The target is a DUF2513 domain-containing protein from Mycolicibacterium.

Target sequence: MTEPVSAAQNTLRSEILDAASHDWVPMIEVDQIVTQQQLAAGDGERFDLVTSVVRTMLQEGLVSVGDLPGDGAETPDWGLSPDASVERIRGMYVDRHGEPEEWQYRIWFGLALGGDVRATSAG

Starting nanobody, numbered sequentially along the chain: QVQLVESGGGLVQAGGSLRLSCAASGSTFRILGMGWYRQAPGKQREVVATSISRRLLFYADSVKGRFTISRDNDKNTVDLQMNNLKPEDTADYYCRALTLDTDGTIDAYWGQGTQVTVSS

A model of the two together, with the target as the first chain:
């Protein structure tokens, strides 16, 4: 039996992956996808949608999240677990949503290519 | 320090077209977003179109379908193609850039503006 998946969750997930396939993605872009495509009716629904989708994408190894990479860096990466990354995002994006300079360009997503993380154990 | 230089303004007949260009120069760690704002006499400055990221664009409702913003990350330029111009588009147009400095600070820079006048 398949789990129900909301259209809003599918849309946001697909848009983040598409954006990440072209370049690193700042949190303002994630937030604006929700706004421009009308994926949430209010702030509570917006925050639940964003944190839920980001959590699953991190858990699935589809993206990494971190500060804007410096010279030589391959992808944004705080080096945190998915749950710890989501908690940091909540402290910035959710708790300080009215202070956009504290999150808009402080949180970045990159496509995770999965080389070292894709160690296979299934035969 | 970043300097922004706008060009391309002028006088044009209603229905005509203009292309504005903005070039960023100076030293910075990274340019995050670039865009265009305008201010008509006696009115508040308003956003026209912005490149929020290297890919995601935003347009004010009043200009959708008529204006097109484009960004060249190699040249650090942002252009605004303005088609089907109307008298209500008359304003000073300002380029704005957001930058990430070497100490992690995000700063906003503004150009000096370029005047667009659309005659009826």
């Amino acid at each position: 039996m398949t789990e129900p998946v909301s259209a809003a969750q599918n849309t946001l997930r697909s848009e983040i992956l598409d954006a990440a396939s072209h370049d690193w993605v700042p949190m303002i872009e994630v937030d604006q996808i929700v706004t421009q495509q009308q994926l949430a009716a209010g702030d509570g629904e917006r925050f639940d949608l964003v944190t839920s989708v980001v959590r699953t994408m991190l858990q699935e190894g589809l993206v990494s999240v971190g500060d804007l990479p410096g010279d030589g860096a391959e992808t944004p990466d705080w080096g945190l677990s998915p749950d710890a990354s989501v908690e940091r995002i909540r402290g910035m994006y959710v708790d300080r949503h009215g202070e956009p300079e504290e999150w808009q360009y402080r949180i970045w997503f990159g496509l995770a290519l999965g080389g070292d993380v894709r160690a296979t154990s299934a035969g | 320090q970043v300097q922004l230089v706008e060009s391309g303004g002028g006088l044009v007949q209603a229905g005509g077209s203009l292309r504005l260009s903005c070039a960023a120069s100076g030293s910075t760690f990274r340019i995050l977003g670039m865009g265009w704002y305008r201010q008509a006499p006696g009115k508040q400055r308003e956003v026209v179109a912005t490149s929020i990221s290297r890919r995601l664009l935003f347009y004010a409702d009043s200009v959708k379908g008529r204006f097109t913003i484009s960004r060249d990350n190699d040249k650090n330029t942002v252009d605004l193609q303005m088609n089907n111009l109307k008298p209500e588009d008359t304003a000073d147009y300002y380029c704005r850039a957001l930058t990430l400095d070497t100490d992690g600070t995000i700063d906003a820079y503004w150009g000096q503006g370029t005047q667009v006048t659309v005659s009826s």

Every structure and binding outcome here comes from computation, with no experiment behind it.

## Mutant 1

Arg54Ser, in CDR2, leaves the nanobody about as likely to bind, by the model. The start has no reliable placement on the target, and the new serine only grazes target Asp23. The start remains the running best.

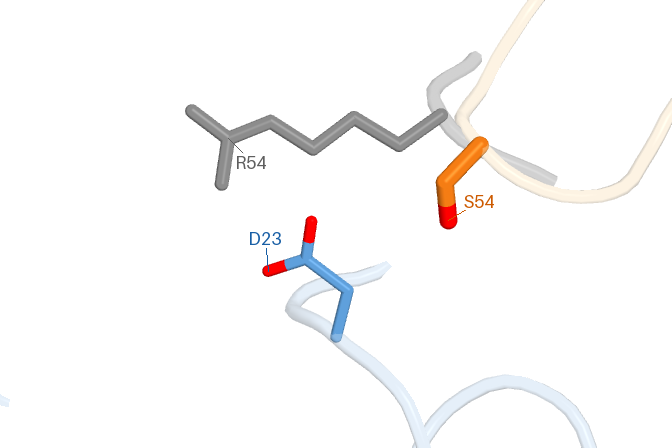
Arg54Ser beside target Asp23, with the old side chain in gray, the new one in orange and the target in blue. Here and below, any dashes link polar atoms that lie close in one sampled model; the description keeps to bonds found in a majority of the models.

## Mutant 2

Ser53Thr + Thr105Asp makes predicted binding less likely than for the start. CDR2 gains a methyl group and CDR3 a negative charge, but neither design docks convincingly, so contacts cannot say which matters.

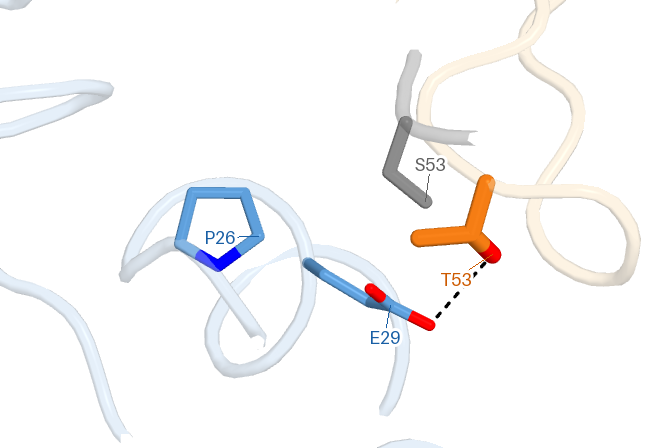
Ser53Thr with target Pro26 and Glu29.

## Mutant 3

With Ile106Thr, the model rates binding as less likely. This CDR3 side chain becomes smaller and more polar, which may cost useful hydrophobic surface, though there is no dependable complex to check.

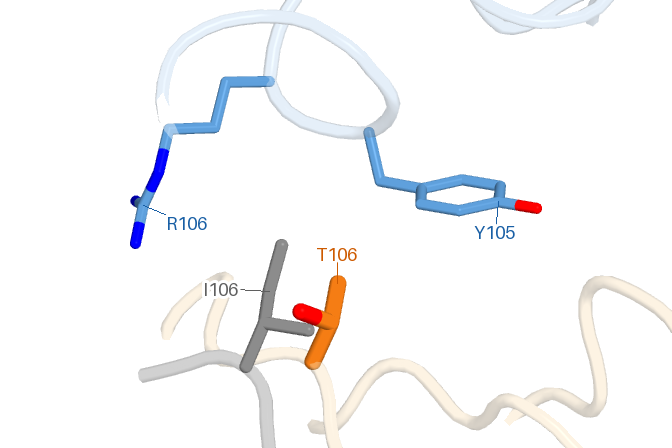
Ile106Thr with target Tyr105 and Arg106.

## Mutant 4

Gly104Asn + Thr105Val, both in CDR3, makes little difference to the predicted chance of binding and is not kept. Asn104 brushes target Leu68 and Val105 finds no lasting partner, so neither seems to offer much.

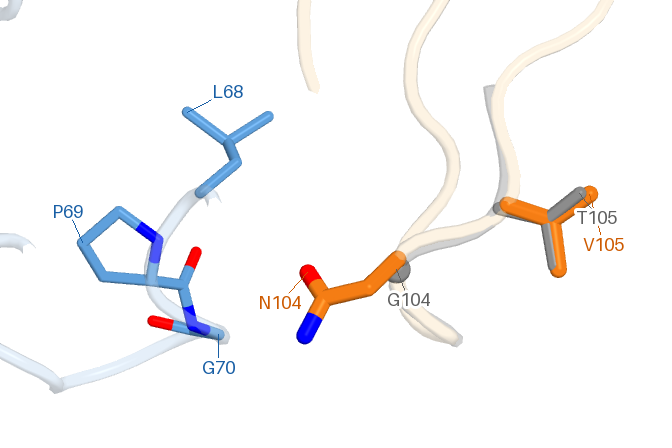
Gly104Asn + Thr105Val near target Leu68, Pro69 and Gly70, with the old binder overlaid on the new pose.

## Mutant 5

Phe29Trp, in CDR1, is less likely to bind, by the model. The aromatic side chain grows, but the binder's position is uncertain before and after, leaving the drop unexplained.

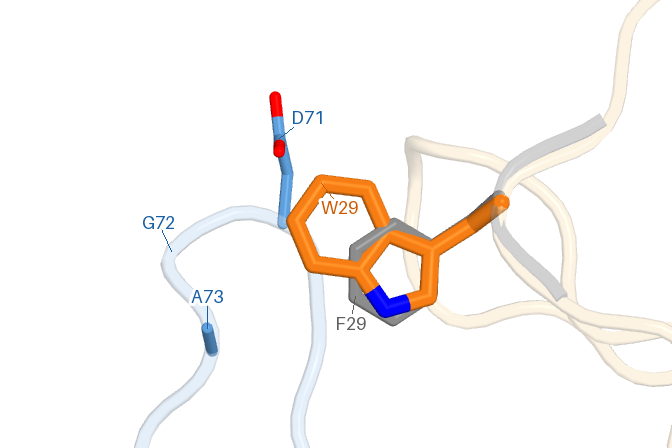
Phe29Trp near target Asp71, Gly72 and Ala73, with the old binder overlaid on the new pose.

## Mutant 6

Leu56Ile lowers the modelled likelihood of binding. Isoleucine branches closer to the backbone and might restrict CDR2, although without a settled complex that is a guess.

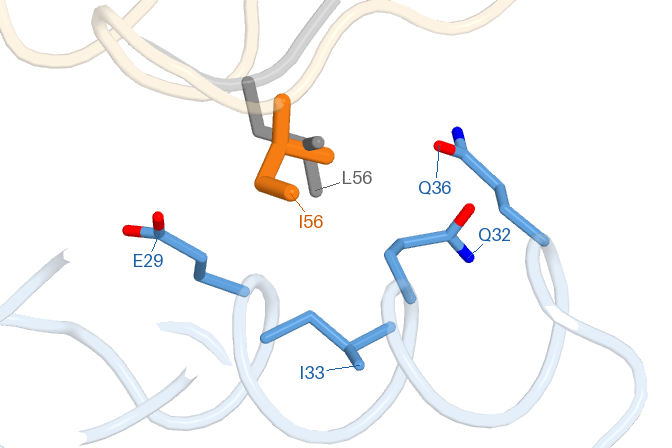
Leu56Ile with target Glu29, Gln32, Ile33 and Gln36.

## Mutant 7

The model finds Phe58Tyr + Gly104Leu less likely to bind, so the start is still the running best. The pair adds a hydroxyl in CDR2 and replaces a flexible glycine in CDR3, with no trustworthy contacts to separate their effects.

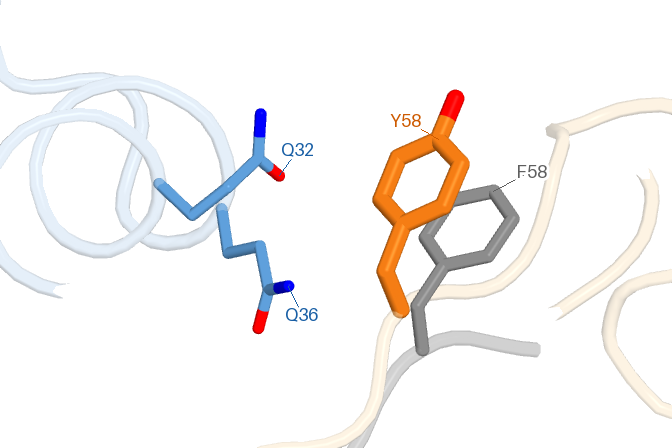
Phe58Tyr with target Gln32 and Gln36.

## Mutant 8

Leu57Ser + Leu98Val is far more likely to bind, by the model, and becomes the running best. The previously uncertain complex now has a defined arrangement. In CDR2, Ser57 makes a backbone hydrogen bond to Gln36 on a target helix, while in CDR3, Val98 rests against Tyr105 in a target loop.

Both substitutions shrink a leucine, which may let the binder sit closer. A backbone bond does not itself call for serine, and neither substitution is tested alone, so the credit belongs to the pair.

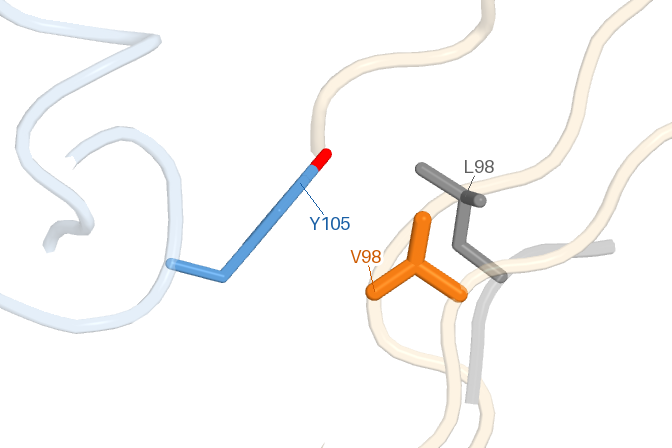
Leu98Val with target Tyr105.

## Mutant 9

Adding Leu100Phe makes binding more likely in the model, and it is carried forward. Leu100 in CDR3 contacts only target Leu68, whereas phenylalanine lies against Leu68, Pro69 and Gly70. The broad ring probably covers this nonpolar stretch of target loop more fully.

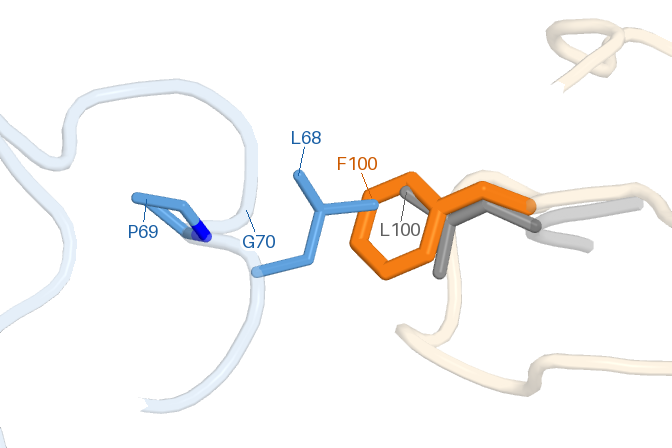
Leu100Phe with target Leu68, Pro69 and Gly70.

## Mutant 10

Ser53Ala + Leu56Ala is predicted to be far less likely to bind. In the running best, Ser53 hydrogen-bonds to target Glu29, and Leu56 lies along the target helix at Glu29, Gln32 and Gln36. The alanines remove both the hydroxyl and most of that packing surface, and the binder no longer docks reliably. Either CDR2 loss, or both, could be responsible.

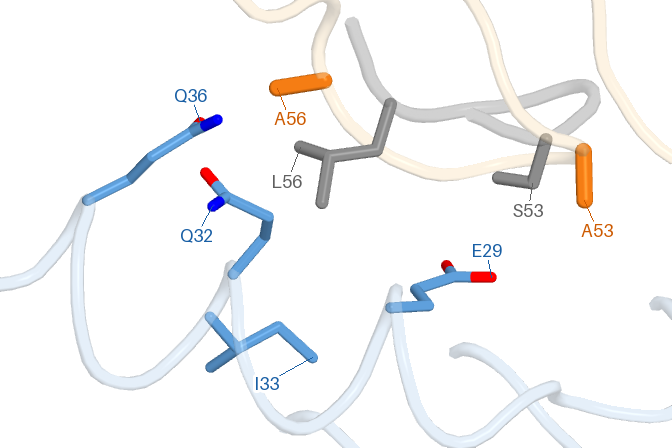
Ser53Ala + Leu56Ala overlaid on the earlier design's pose, with target Glu29, Gln32, Ile33 and Gln36.

## Mutant 11

Leu32Ile, in CDR1, sharply reduces the modelled chance of binding. Both isomers contact target Leu68, Tyr105 and Trp108, but the mutant loses the salt bridge from binder Arg55 to target Glu29. Different branching in this hydrophobic patch may shift the binder enough to disturb CDR2, a reminder to check the whole interface after even a conservative substitution.

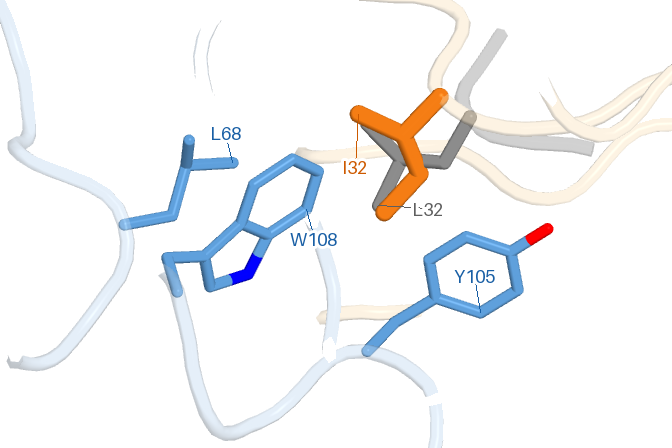
Leu32Ile with target Leu68, Tyr105 and Trp108.

## Mutant 12

Phe58Val + Gly104Leu is more likely to bind, by the model, and both substitutions join the running best. Phe58 only skims target Gln32 and Gln36, while the smaller valine settles against Gln32. Gly104 has no consistent partner, and leucine just reaches target Gly70.

Gly104Leu also appears in mutant 7, which fares worse with tyrosine at 58. That hints that a compact side chain suits this helix, but the backgrounds differ, so valine's contribution is not isolated.

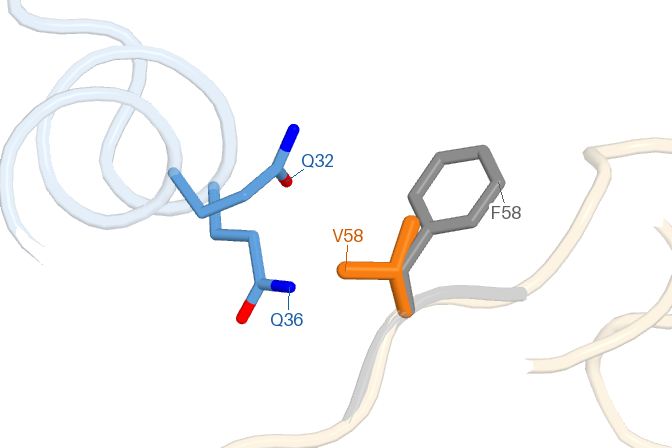
Phe58Val with target Gln32 and Gln36.

## Mutant 13

For Leu32Met + Arg55Asn, predicted binding is much less likely. Methionine keeps leucine's target partners, Leu68, Tyr105 and Trp108. Arg55, however, leans on target Ala19 and forms a salt bridge with Glu29, whereas the short, neutral asparagine only grazes Ala19, His22 and Glu29.

A new salt bridge from binder Arg30 to target Asp23 and packing of binder Ser53 against target Pro26 do not compensate. Losing Arg55's charge and reach is a plausible cause, though methionine may contribute too.

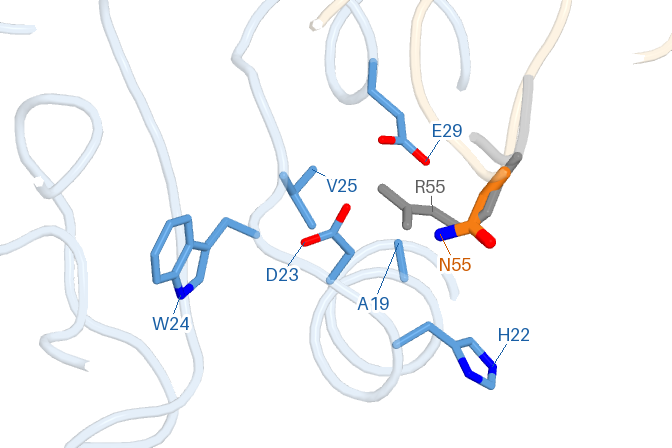
Arg55Asn with target Ala19, His22, Asp23, Trp24, Val25 and Glu29.

## Mutant 14

Leu32Ser + Phe100Met comes out far less likely to bind in the model. Small, polar serine replaces the leucine against target Leu68, Tyr105 and Trp108, and a flexible chain replaces the ring on target Leu68 and Pro69. No convincing complex remains, probably because two neighboring hydrophobic contacts are disturbed at once.

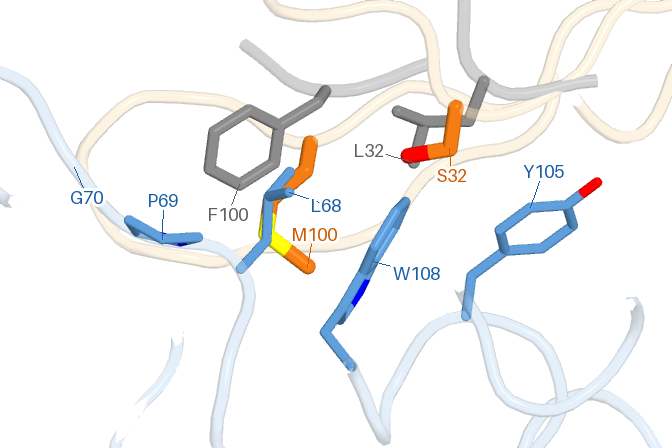
Leu32Ser + Phe100Met with target Leu68, Pro69, Gly70, Tyr105 and Trp108.

## Mutant 15

Gly33Trp causes a large fall in the predicted likelihood of binding. This CDR1 glycine lightly touches target Tyr105, and with tryptophan the binder loses its defined placement. A light contact need not mean spare room, and the bulky indole probably cannot fit.

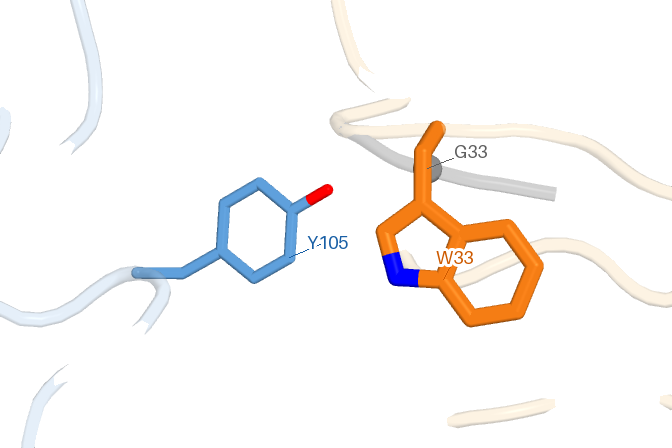
Gly33Trp with target Tyr105.

## Mutant 16

By the model, Arg30Val + Leu56Lys is far less likely to bind. In CDR1, valine gives up Arg30's faint contacts with target Leu68 and Pro69. Lysine trades Leu56's packing against target Gln32 and Gln36 for packing against Glu29 and a hydrogen bond to Gln36.

Meanwhile, binder Arg55 loses both its contact with target Ala19 and its salt bridge to Glu29, and a new bridge from binder Arg96 to target Glu101 does not make up for them. The lysine's positive charge near Glu29 may displace Arg55.

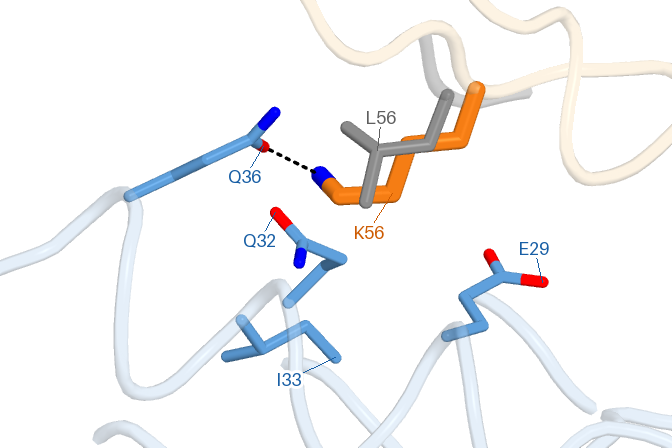
Leu56Lys with target Glu29, Gln32, Ile33 and Gln36.

## Mutant 17

Arg30Val alone leaves the modelled chance of binding about the same and is not kept. The faint contacts with target Leu68 and Pro69 vanish again, so they appear dispensable. This points to Leu56Lys as the damaging substitution in mutant 16.

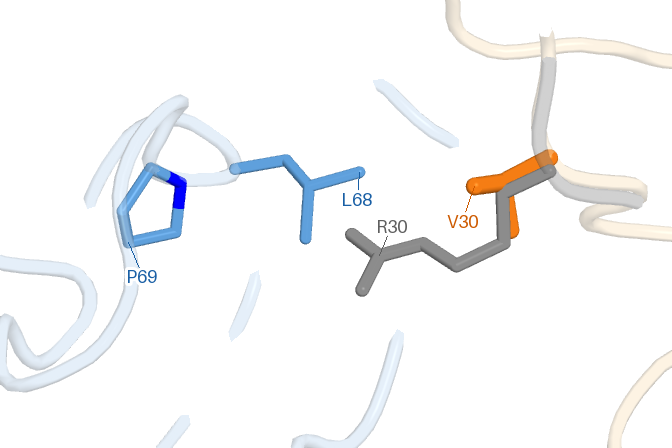
Arg30Val with target Leu68 and Pro69.

## The overall best and what the predictions favor

The overall best is mutant 12, which carries Leu57Ser + Phe58Val + Leu98Val + Leu100Phe + Gly104Leu. It has a confidently modelled interface and is predicted to be far more likely to bind than the start.

Final sequence: QVQLVESGGGLVQAGGSLRLSCAASGSTFRILGMGWYRQAPGKQREVVATSISRRLSVYADSVKGRFTISRDNDKNTVDLQMNNLKPEDTADYYCRAVTFDTDLTIDAYWGQGTQVTVSS

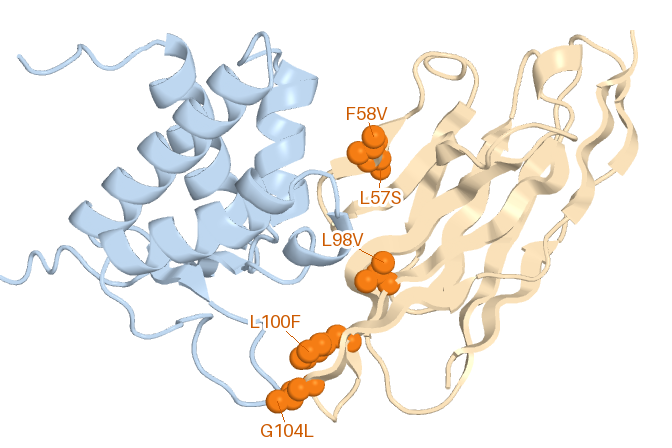
The whole final complex, with the target in pale blue, the binder in pale orange and side chains that differ from the start as orange spheres.

On the target's hydrophobic patch, the predictions favor closely fitting nonpolar side chains from CDR1 and CDR3. Binder Leu32 meets target Leu68, Tyr105 and Trp108, an aromatic ring at binder position 100 covers target Leu68 and Pro69, and binder Val98 and Ile106 sit against target Tyr105.

On the target's helical and acidic surface, they favor a CDR2 that mixes charge with packing. Binder Arg54 and Arg55 form salt bridges with target Asp23 and Glu29 respectively, and the small, polar Ser53 also hydrogen-bonds to Glu29. Binder Ile52 lies against target Ile28, Glu29 and Gln32 and makes a backbone hydrogen bond to Tyr105. The binder's aliphatic Leu56, small Ser57 and compact Val58 follow the target helix at Gln32 and Gln36.

The predictions argue against isoleucine at binder position 32, a bulky residue at 33, lysine at 56, and trimming 53 and 56 together. Position 30 looks more tolerant. They also favor protecting the salt bridge between binder Arg55 and target Glu29, since every mutant that loses it is modelled as far less likely to bind.